# Substitutions in a nanobody against a Paenibacillus DUF3024 protein

Target, a DUF3024 domain-containing protein from Paenibacillus: MDDFTKKRIQKIMDHYTENAVPEHVKSQMKISYKIRGNHVTLIEERQAFQSDKWVQLPVAQFRMDEKVWKVYWQDSKGKWYYIDDIDPNEDFETQLKIVDEGHNGMFWG

Starting nanobody: QVQLVESGGALVQPGGSLRLSCAASGFILLIARKRWYRQAPGKEREWVAGMSPFSRVTSYEDSVKGRFTISRDDARNTVYLQMNSLKPEDTAVYYCNVLGDQHYWGQGTQVTVSS

Modelled complex:
């Protein structure tokens, strides 16, 4: 994606992830994101229950295709699938809201 | 050590209500992805309800929407499933699940809905 769009997405995602977790648990858990090309990946990170290591649990991936954002979910084997019942949309924040709200348990679950 | 213990399963008449509990130890439930599953005799285990970290999102399988409510008590490190308007089709062993580095399961609690 171009630099202007990337900076806009970074601003949106920085704000979202900074405000996603209550302050008193931020040492044990955070919400983060990665941008690679036209892909924005939303990630839940937390300490493993039985070790000192942090684990990353992907939540959703937003893919830009011809100026619209498509929403993908990840199966148990790590493969990403397009979600048919979430329409592509030019507005990234609309897609982020759908994921934030969980979409009938598909995300966060 | 991570442990989940379900309780509250019982025999109840159709239309009745039950509240299941899942007490957790060895981690903080608030920051976990929390789920209820159930398994009827001869059937595969199925997802029933889920609660995101910090309860930002709750979600339900279609057949239980409006009848079941997932909730939590942080002081007791416990997640609940309130089950109302119970039907014979709700008869199953109910399991608590959390996702950490792997899935952790409780032993299950039996719910039987029968006249």
């Amino acid at each position: 994606m171009d630099d202007f769009t990337k900076k806009r997405i970074q601003k949106i995602m920085d704000h979202y992830t900074e405000n996603a977790v209550p302050e008193h648990v931020k040492s044990q858990m955070k919400i983060s994101y990665k941008i690679r090309g036209n892909h924005v990946t939303l990630i839940e990170e937390r300490q493993a229950f039985q070790s000192d290591k942090w684990v990353q649990l992907p939540v959703a991936q937003f893919r830009m295709d011809e100026k619209v954002w498509k929403v993908y979910w990840q199966d148990s084997k790590g493969k990403w699938y397009y979600i048919d019942d979430i329409d592509p949309n030019e507005d990234f924040e609309t897609q982020l809201k759908i994921v934030d709200e969980g979409h009938n348990g598909m995300f966060w679950g | 050590q991570v442990q989940l213990v379900e309780s509250g399963g019982a025999l109840v008449q159709p239309g009745g209500s039950l509240r299941l509990s899942c007490a957790a130890s060895g981690f903080i439930l608030l920051i976990a992805r929390k789920r209820w599953y159930r398994q009827a005799p001869g059937k595969e285990r199925e997802w029933v309800a889920g609660m995101s970290p910090f309860s930002r999102v709750t979600s339900y399988e279609d057949s239980v929407k409006g009848r079941f409510t997932i909730s939590r008590d942080d002081a007791r490190n416990t997640v609940y499933l309130q089950m109302n308007s119970l039907k014979p089709e709700d008869t199953a062993v109910y399991y608590c699940n959390v996702l950490g580095d792997q899935h952790y399961w409780g032993q299950g609690t039996q719910v039987t809905v029968s006249s």

The site comprised a target loop around V21–V25, strand residues including M29, E44 and R46, the loop at F49, and the C-terminal stretch from D100 to G109. Numbering runs sequentially along each chain, without an antibody scheme.

All structures, and all gains, losses and ties in binding, were computational estimates rather than measurements. A script chose the substitutions, and each mutant was built on and compared with the reference, the best design up to that point.

## R33I/P53G

When the binder took on R33I/P53G, the predicted result was a loss of binding. In the reference, R33 in CDR1 formed a salt bridge with target E44 and packed against target W108, while P53 in CDR2 rested on target M29. The mutant could not be placed reliably. Losing either the charge or the proline ring could have been responsible.

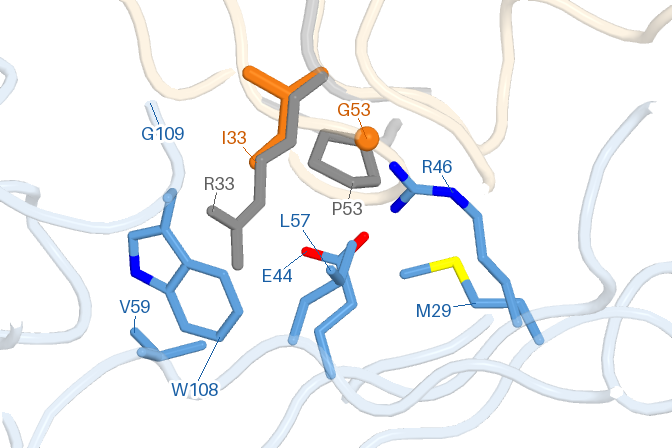
R33I/P53G laid onto the reference pose near target M29, E44 and W108, with old side chains gray, new ones orange and target residues blue. Dashes in these pictures mark polar contacts in a single prediction; a bond that most other predictions lack is treated as absent in the text.

## R33N

With R33N installed, the nanobody was predicted to be an inferior binder. Again no dependable pose emerged, this time from a single substitution. Asparagine is short and neutral, so it probably could neither pair with target E44 nor cover target W108.

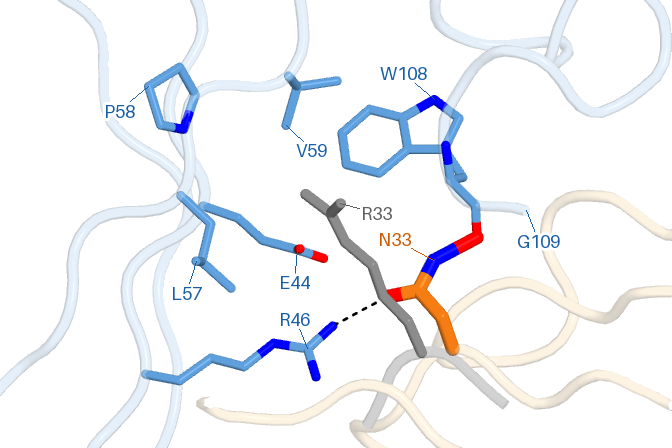
R33N near target E44, R46 and W108.

## R33F/S52L/S59G/D101Y

The R33F/S52L/S59G/D101Y mutant bound worse in the model. Its position on the target was uncertain. Binder S52 had packed on target W108, whereas binder S59 and D101 had only grazed the surface. Phenylalanine offered bulk at position 33 without charge, though the other substitutions may also have hurt.

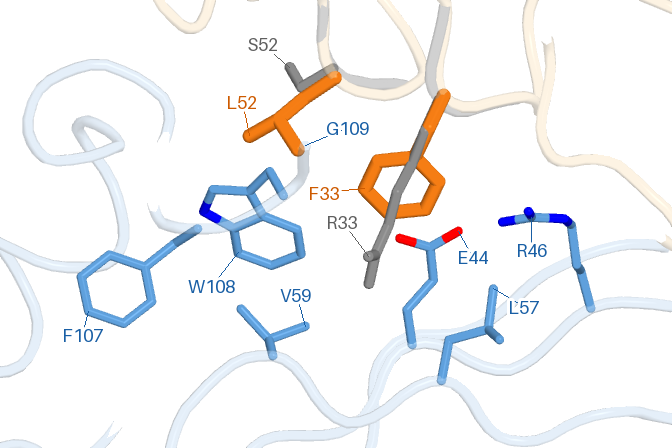
R33F and S52L laid onto the reference pose near target E44 and W108.

## S59A

Taking on S59A brought essentially no change in predicted binding. Both serine and alanine at this CDR2 position only brushed target N104 and G105, so the hydroxyl appeared dispensable. The substitution was not kept.

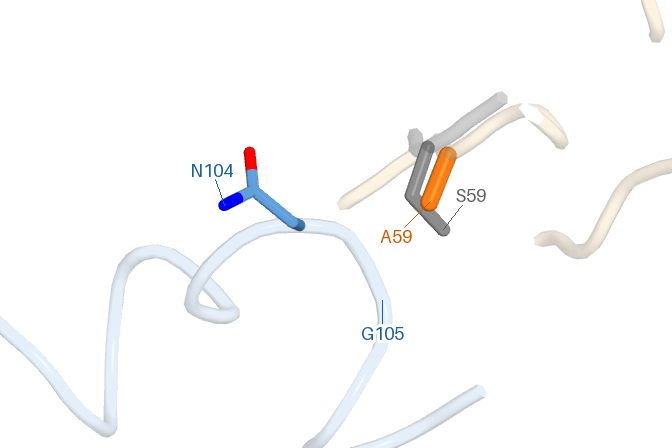
S59A beside target N104 and G105.

## R35L/S52T/P53K/R56P

With R35L/S52T/P53K/R56P in place, the computed binder was inferior. Binder R35 had hydrogen-bonded to the backbone of target G109, and binder R56 had hydrogen-bonded to target Y16 and formed a salt bridge with target D100. Leucine and proline side chains can do neither, and the residues packing on target W108 and M29 changed too. No convincing pose remained, and the blame could not be divided.

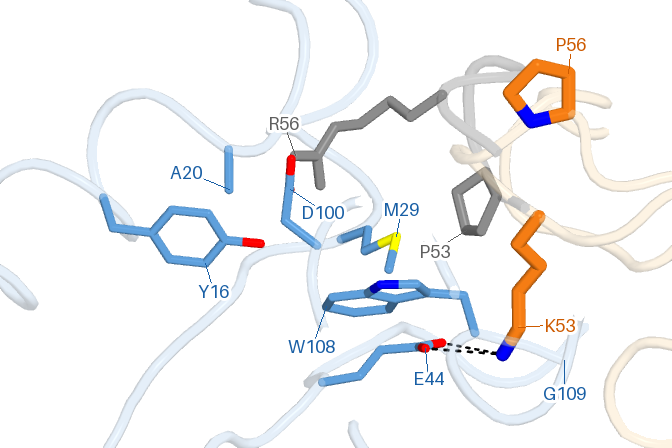
P53K and R56P near target Y16, M29 and D100.

## I31L

The I31L mutant was predicted to bind about the same. Leucine kept this CDR1 position's contact with target V25 and also reached target Q28, while framework W47 gained a hydrogen bond to the backbone of target G109. These additions brought no clear benefit, and the reference stood.

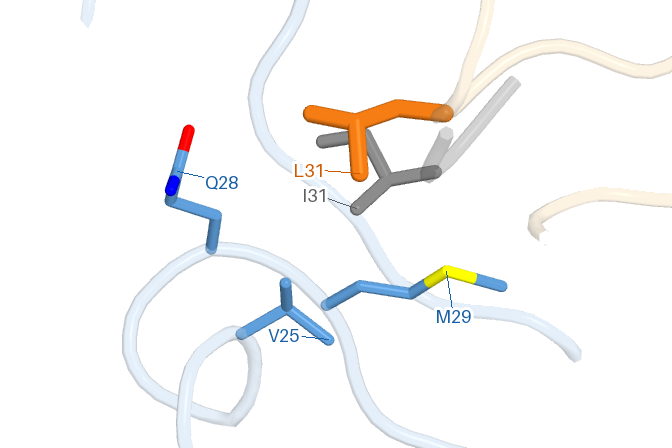
I31L beside target V25, Q28 and M29.

## R33K

Introducing R33K resulted in a predicted loss of binding. Although the positive charge survived, the mutant had no trustworthy pose. This suggested that target E44 and W108 needed arginine's longer reach or its flat guanidinium group, which can both donate hydrogen bonds and lie against an aromatic ring.

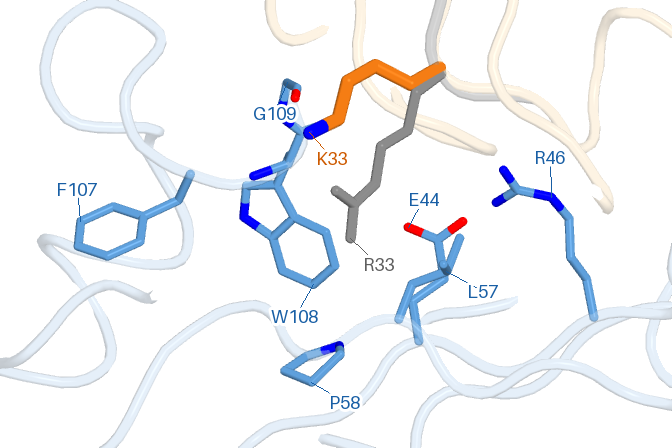
R33K laid onto the reference pose near target E44 and W108.

## I31V

With I31V installed, the modelled binder was about equivalent. The smaller valine still packed on target V25, although binder L99 lost its backbone hydrogen bond to target R46. Position 31 seemed tolerant of different aliphatic shapes, and the reference was unchanged.

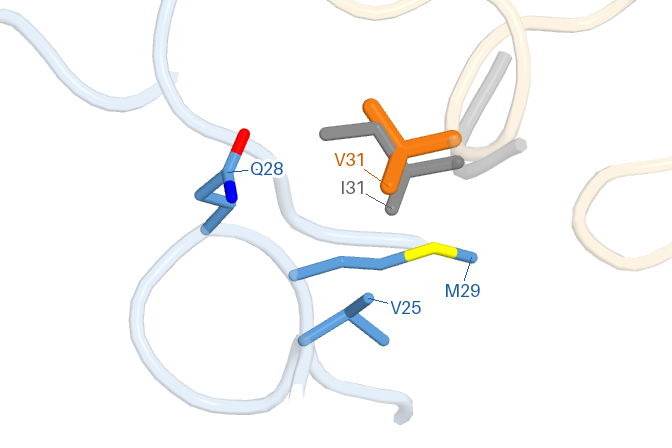
I31V near target V25, Q28 and M29.

## I28R/R33D/G100V/D101L

For I28R/R33D/G100V/D101L, the prediction was worse binding. Binder I28, G100 and D101 had made only glancing contacts, and the mutant could not be positioned with confidence. Aspartate at 33 would put a negative charge near target E44, a plausible cause that this combination did not isolate.

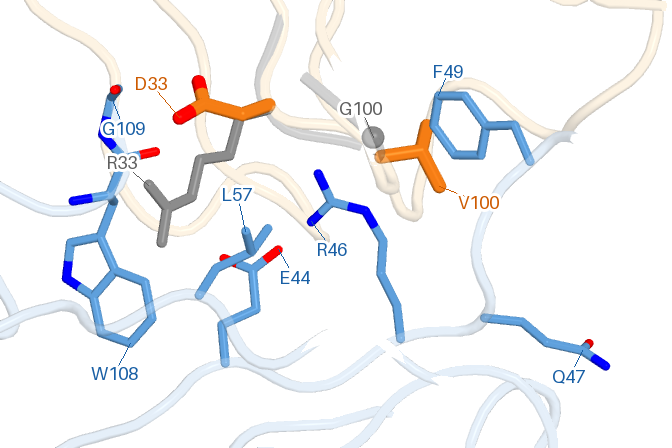
R33D and G100V laid onto the reference pose near target E44, R46 and F49.

## L30Y

When the binder took on L30Y, predicted binding improved. Leucine at this CDR1 position had no consistent contact, whereas tyrosine packed against target H24 and V25. The backbone of binder I31 also gained a hydrogen bond to target R46. The larger ring probably bridged a gap to the target loop. This mutant became the reference.

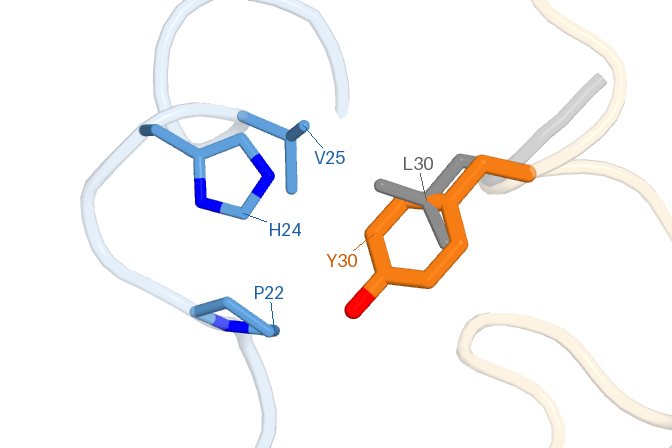
L30Y beside target P22, H24 and V25.

## I31V/K34S/F54L/S59A

With I31V/K34S/F54L/S59A installed, the nanobody was predicted to be a superior binder. V31 packed on target V25 and M29 instead of V25 and Q28, keeping its backbone bond to target R46. In CDR2, L54 retained target V21, V25 and M29 but lost P22, and A59 lay on target N104 as serine now had. Neither residue at binder position 34 made steady contact.

I31V and S59A had each been neutral in the starting design, hinting at F54L, K34S or a joint effect. All four were carried into the new reference.

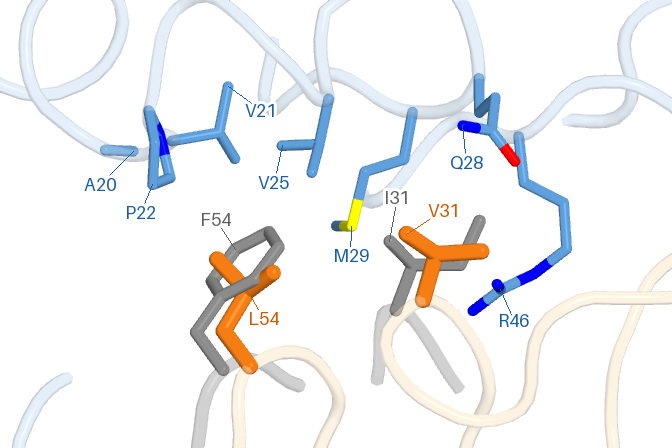
F54L and I31V near target V21, V25, M29 and R46.

## I28V

The I28V mutant bound about the same in the calculations. Either side chain at this CDR1 position merely skimmed target Q28, so the missing methyl group probably mattered little. It was not adopted.

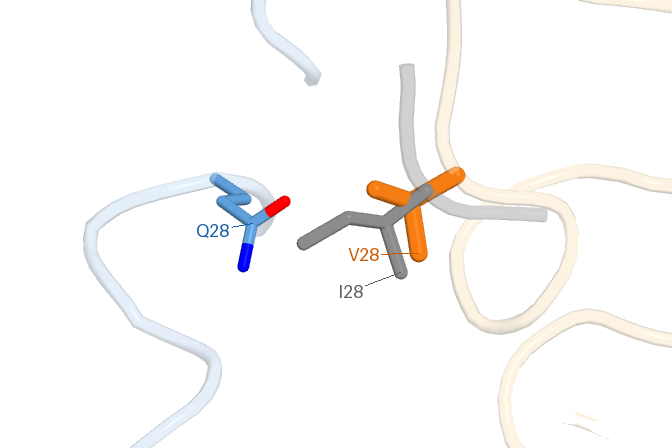
I28V beside target Q28.

## L54P

Adding L54P led to a large predicted loss of binding. Binder L54 had covered the hydrophobic patch of target V21, V25 and M29, and the mutant had no reliable pose. Proline offers less reach and, directly after binder P53, may have distorted CDR2.

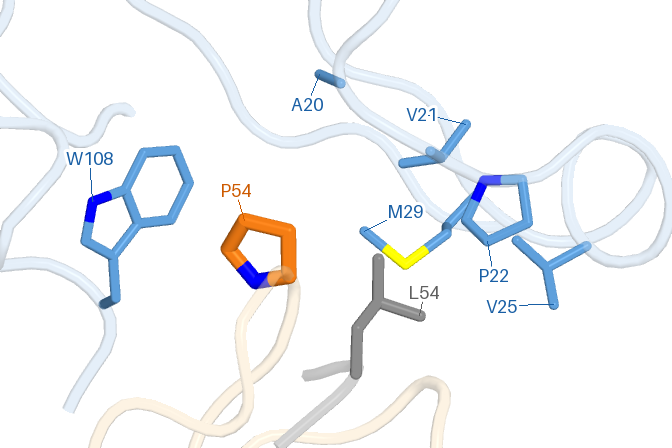
L54P laid onto the reference pose near target V21, V25 and M29.

## Y30R/V31I/A59S/Q102R

With Y30R/V31I/A59S/Q102R in place, the binder was computed to be inferior. R30 hydrogen-bonded to target H24 but gave up tyrosine's packing on target V25. I31 kept only its backbone bond to target R46, S59 loosened from target N104, and binder position 102 stayed out of contact. Binder A32 gained target F49, while binder D101 lost target A48. Thinner packing around target V25 and M29 was a plausible explanation.

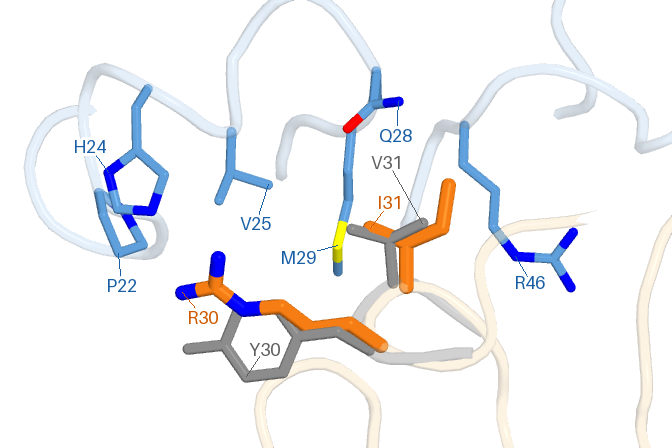
V31I and Y30R near target H24, V25, M29 and R46.

## R56K/G100Y

The R56K/G100Y mutant was predicted to bind far better. K56 preserved the salt bridge to target D100. In CDR3, glycine had only skirted target R46, F49 and L57. Y100 packed on target R46 and Q47, hydrogen-bonded to R46 through its own backbone, and also bonded to the backbone of Q47. Binder F27 and Y104 lost their packing on target F49.

The new contacts pointed to tyrosine filling unused space along the target strand, although neither substitution was tested alone. Both entered the reference.

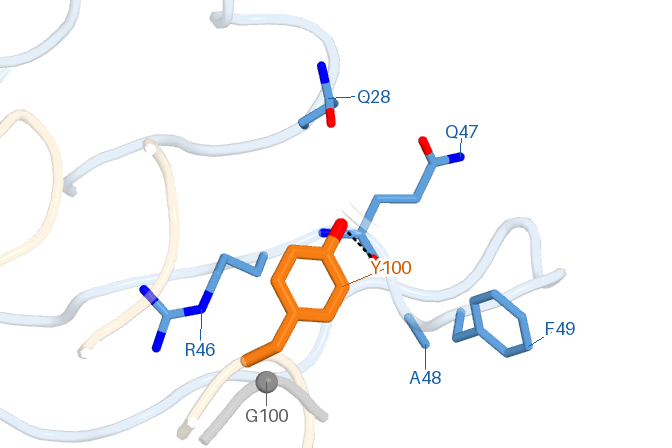
G100Y near target R46, Q47, A48 and F49.

## A32D/L54Y/A59F/D101V

When the binder took on A32D/L54Y/A59F/D101V, predicted binding fell sharply. This was despite added contacts: D32 formed a salt bridge with target R46, Y54 added target V25, F59 spread from target N104 onto G102, G105 and G109, and binder Y100 reached target F49.

However, V101 kept only target V55, losing aspartate's packing on target A48 and its hydrogen bond to the backbone of target F49. Binder P53, V57 and L99 also lost target M29, E101 and L57, respectively. The bulkier rings may have displaced neighbouring residues, but no single cause was established.

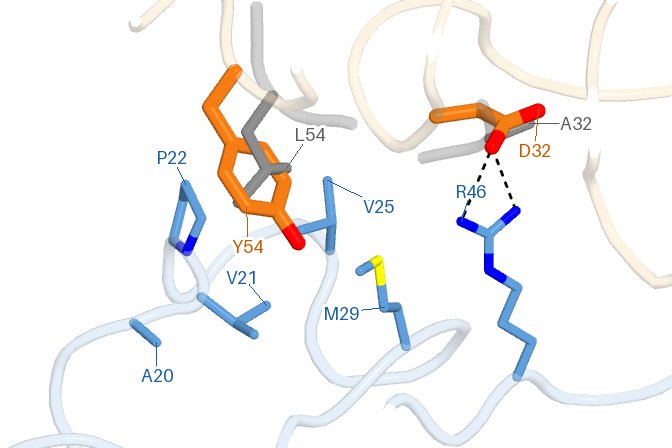
L54Y and A32D near target V21, V25, M29 and R46.

## I28T/Y30I/S55G/T58I

With I28T/Y30I/S55G/T58I installed, the modelled binder was inferior. I30 lost tyrosine's contact with target V25, and binder L54 slipped off target M29. T28 still only grazed target Q28, and binder positions 55 and 58 made no steady contact. Binder V31 gained target Q28 and binder V57 gained target G102 and W108, without compensating. The result fitted a preference for tyrosine at 30, without isolating it.

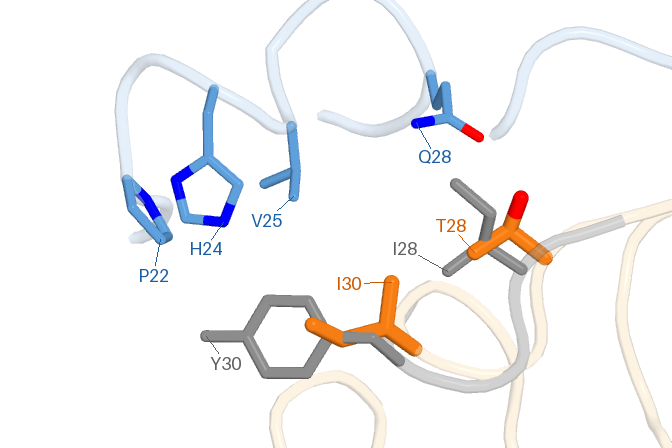
Y30I and I28T near target H24, V25 and Q28.

## What the target wants from a binder

The best design was the R56K/G100Y mutant, carrying L30Y/I31V/K34S/F54L/R56K/S59A/G100Y relative to the start. It had a confidently modelled interface and was predicted to bind far better than the starting nanobody.

Final sequence: QVQLVESGGALVQPGGSLRLSCAASGFILYVARSRWYRQAPGKEREWVAGMSPLSKVTAYEDSVKGRFTISRDDARNTVYLQMNSLKPEDTAVYYCNVLYDQHYWGQGTQVTVSS

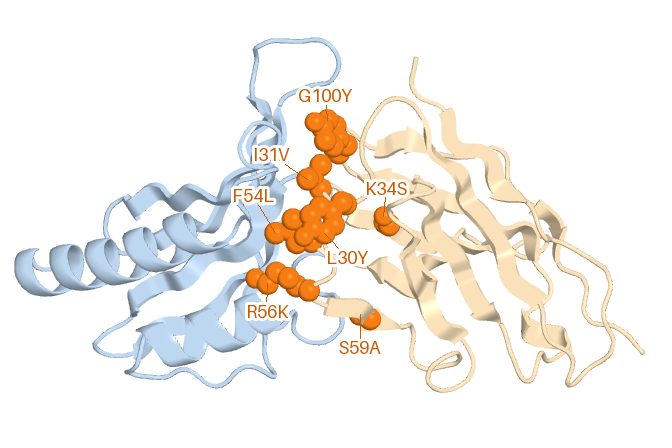
The final complex, with the target pale blue, the binder pale orange and side chains that differ from the start as orange spheres.

The predictions favored arginine at binder position 33, against target E44 and W108, even with the like-charged target R46 close by. Every mutant that replaced it fared worse, including the one with lysine.

On the target's V21–M29 surface, they favored tyrosine at binder position 30, an aliphatic residue at 31, and leucine at 54 beside P53. Along target R46–F49, the preferred design had binder Y100 and D101, with backbone hydrogen bonds from binder positions 31, 99 and 100 to target R46. It also kept binder R35 against target G109, S52 against target W108, a positive charge at 56 for target D100, and a small residue at 59. Support for most of these came from contacts and combined substitutions.

The predictions argued most clearly against replacing binder R33 or placing proline at 54. They also cautioned against trading away the ring at 30, or adding bulk and new contacts at the expense of established packing and hydrogen bonds.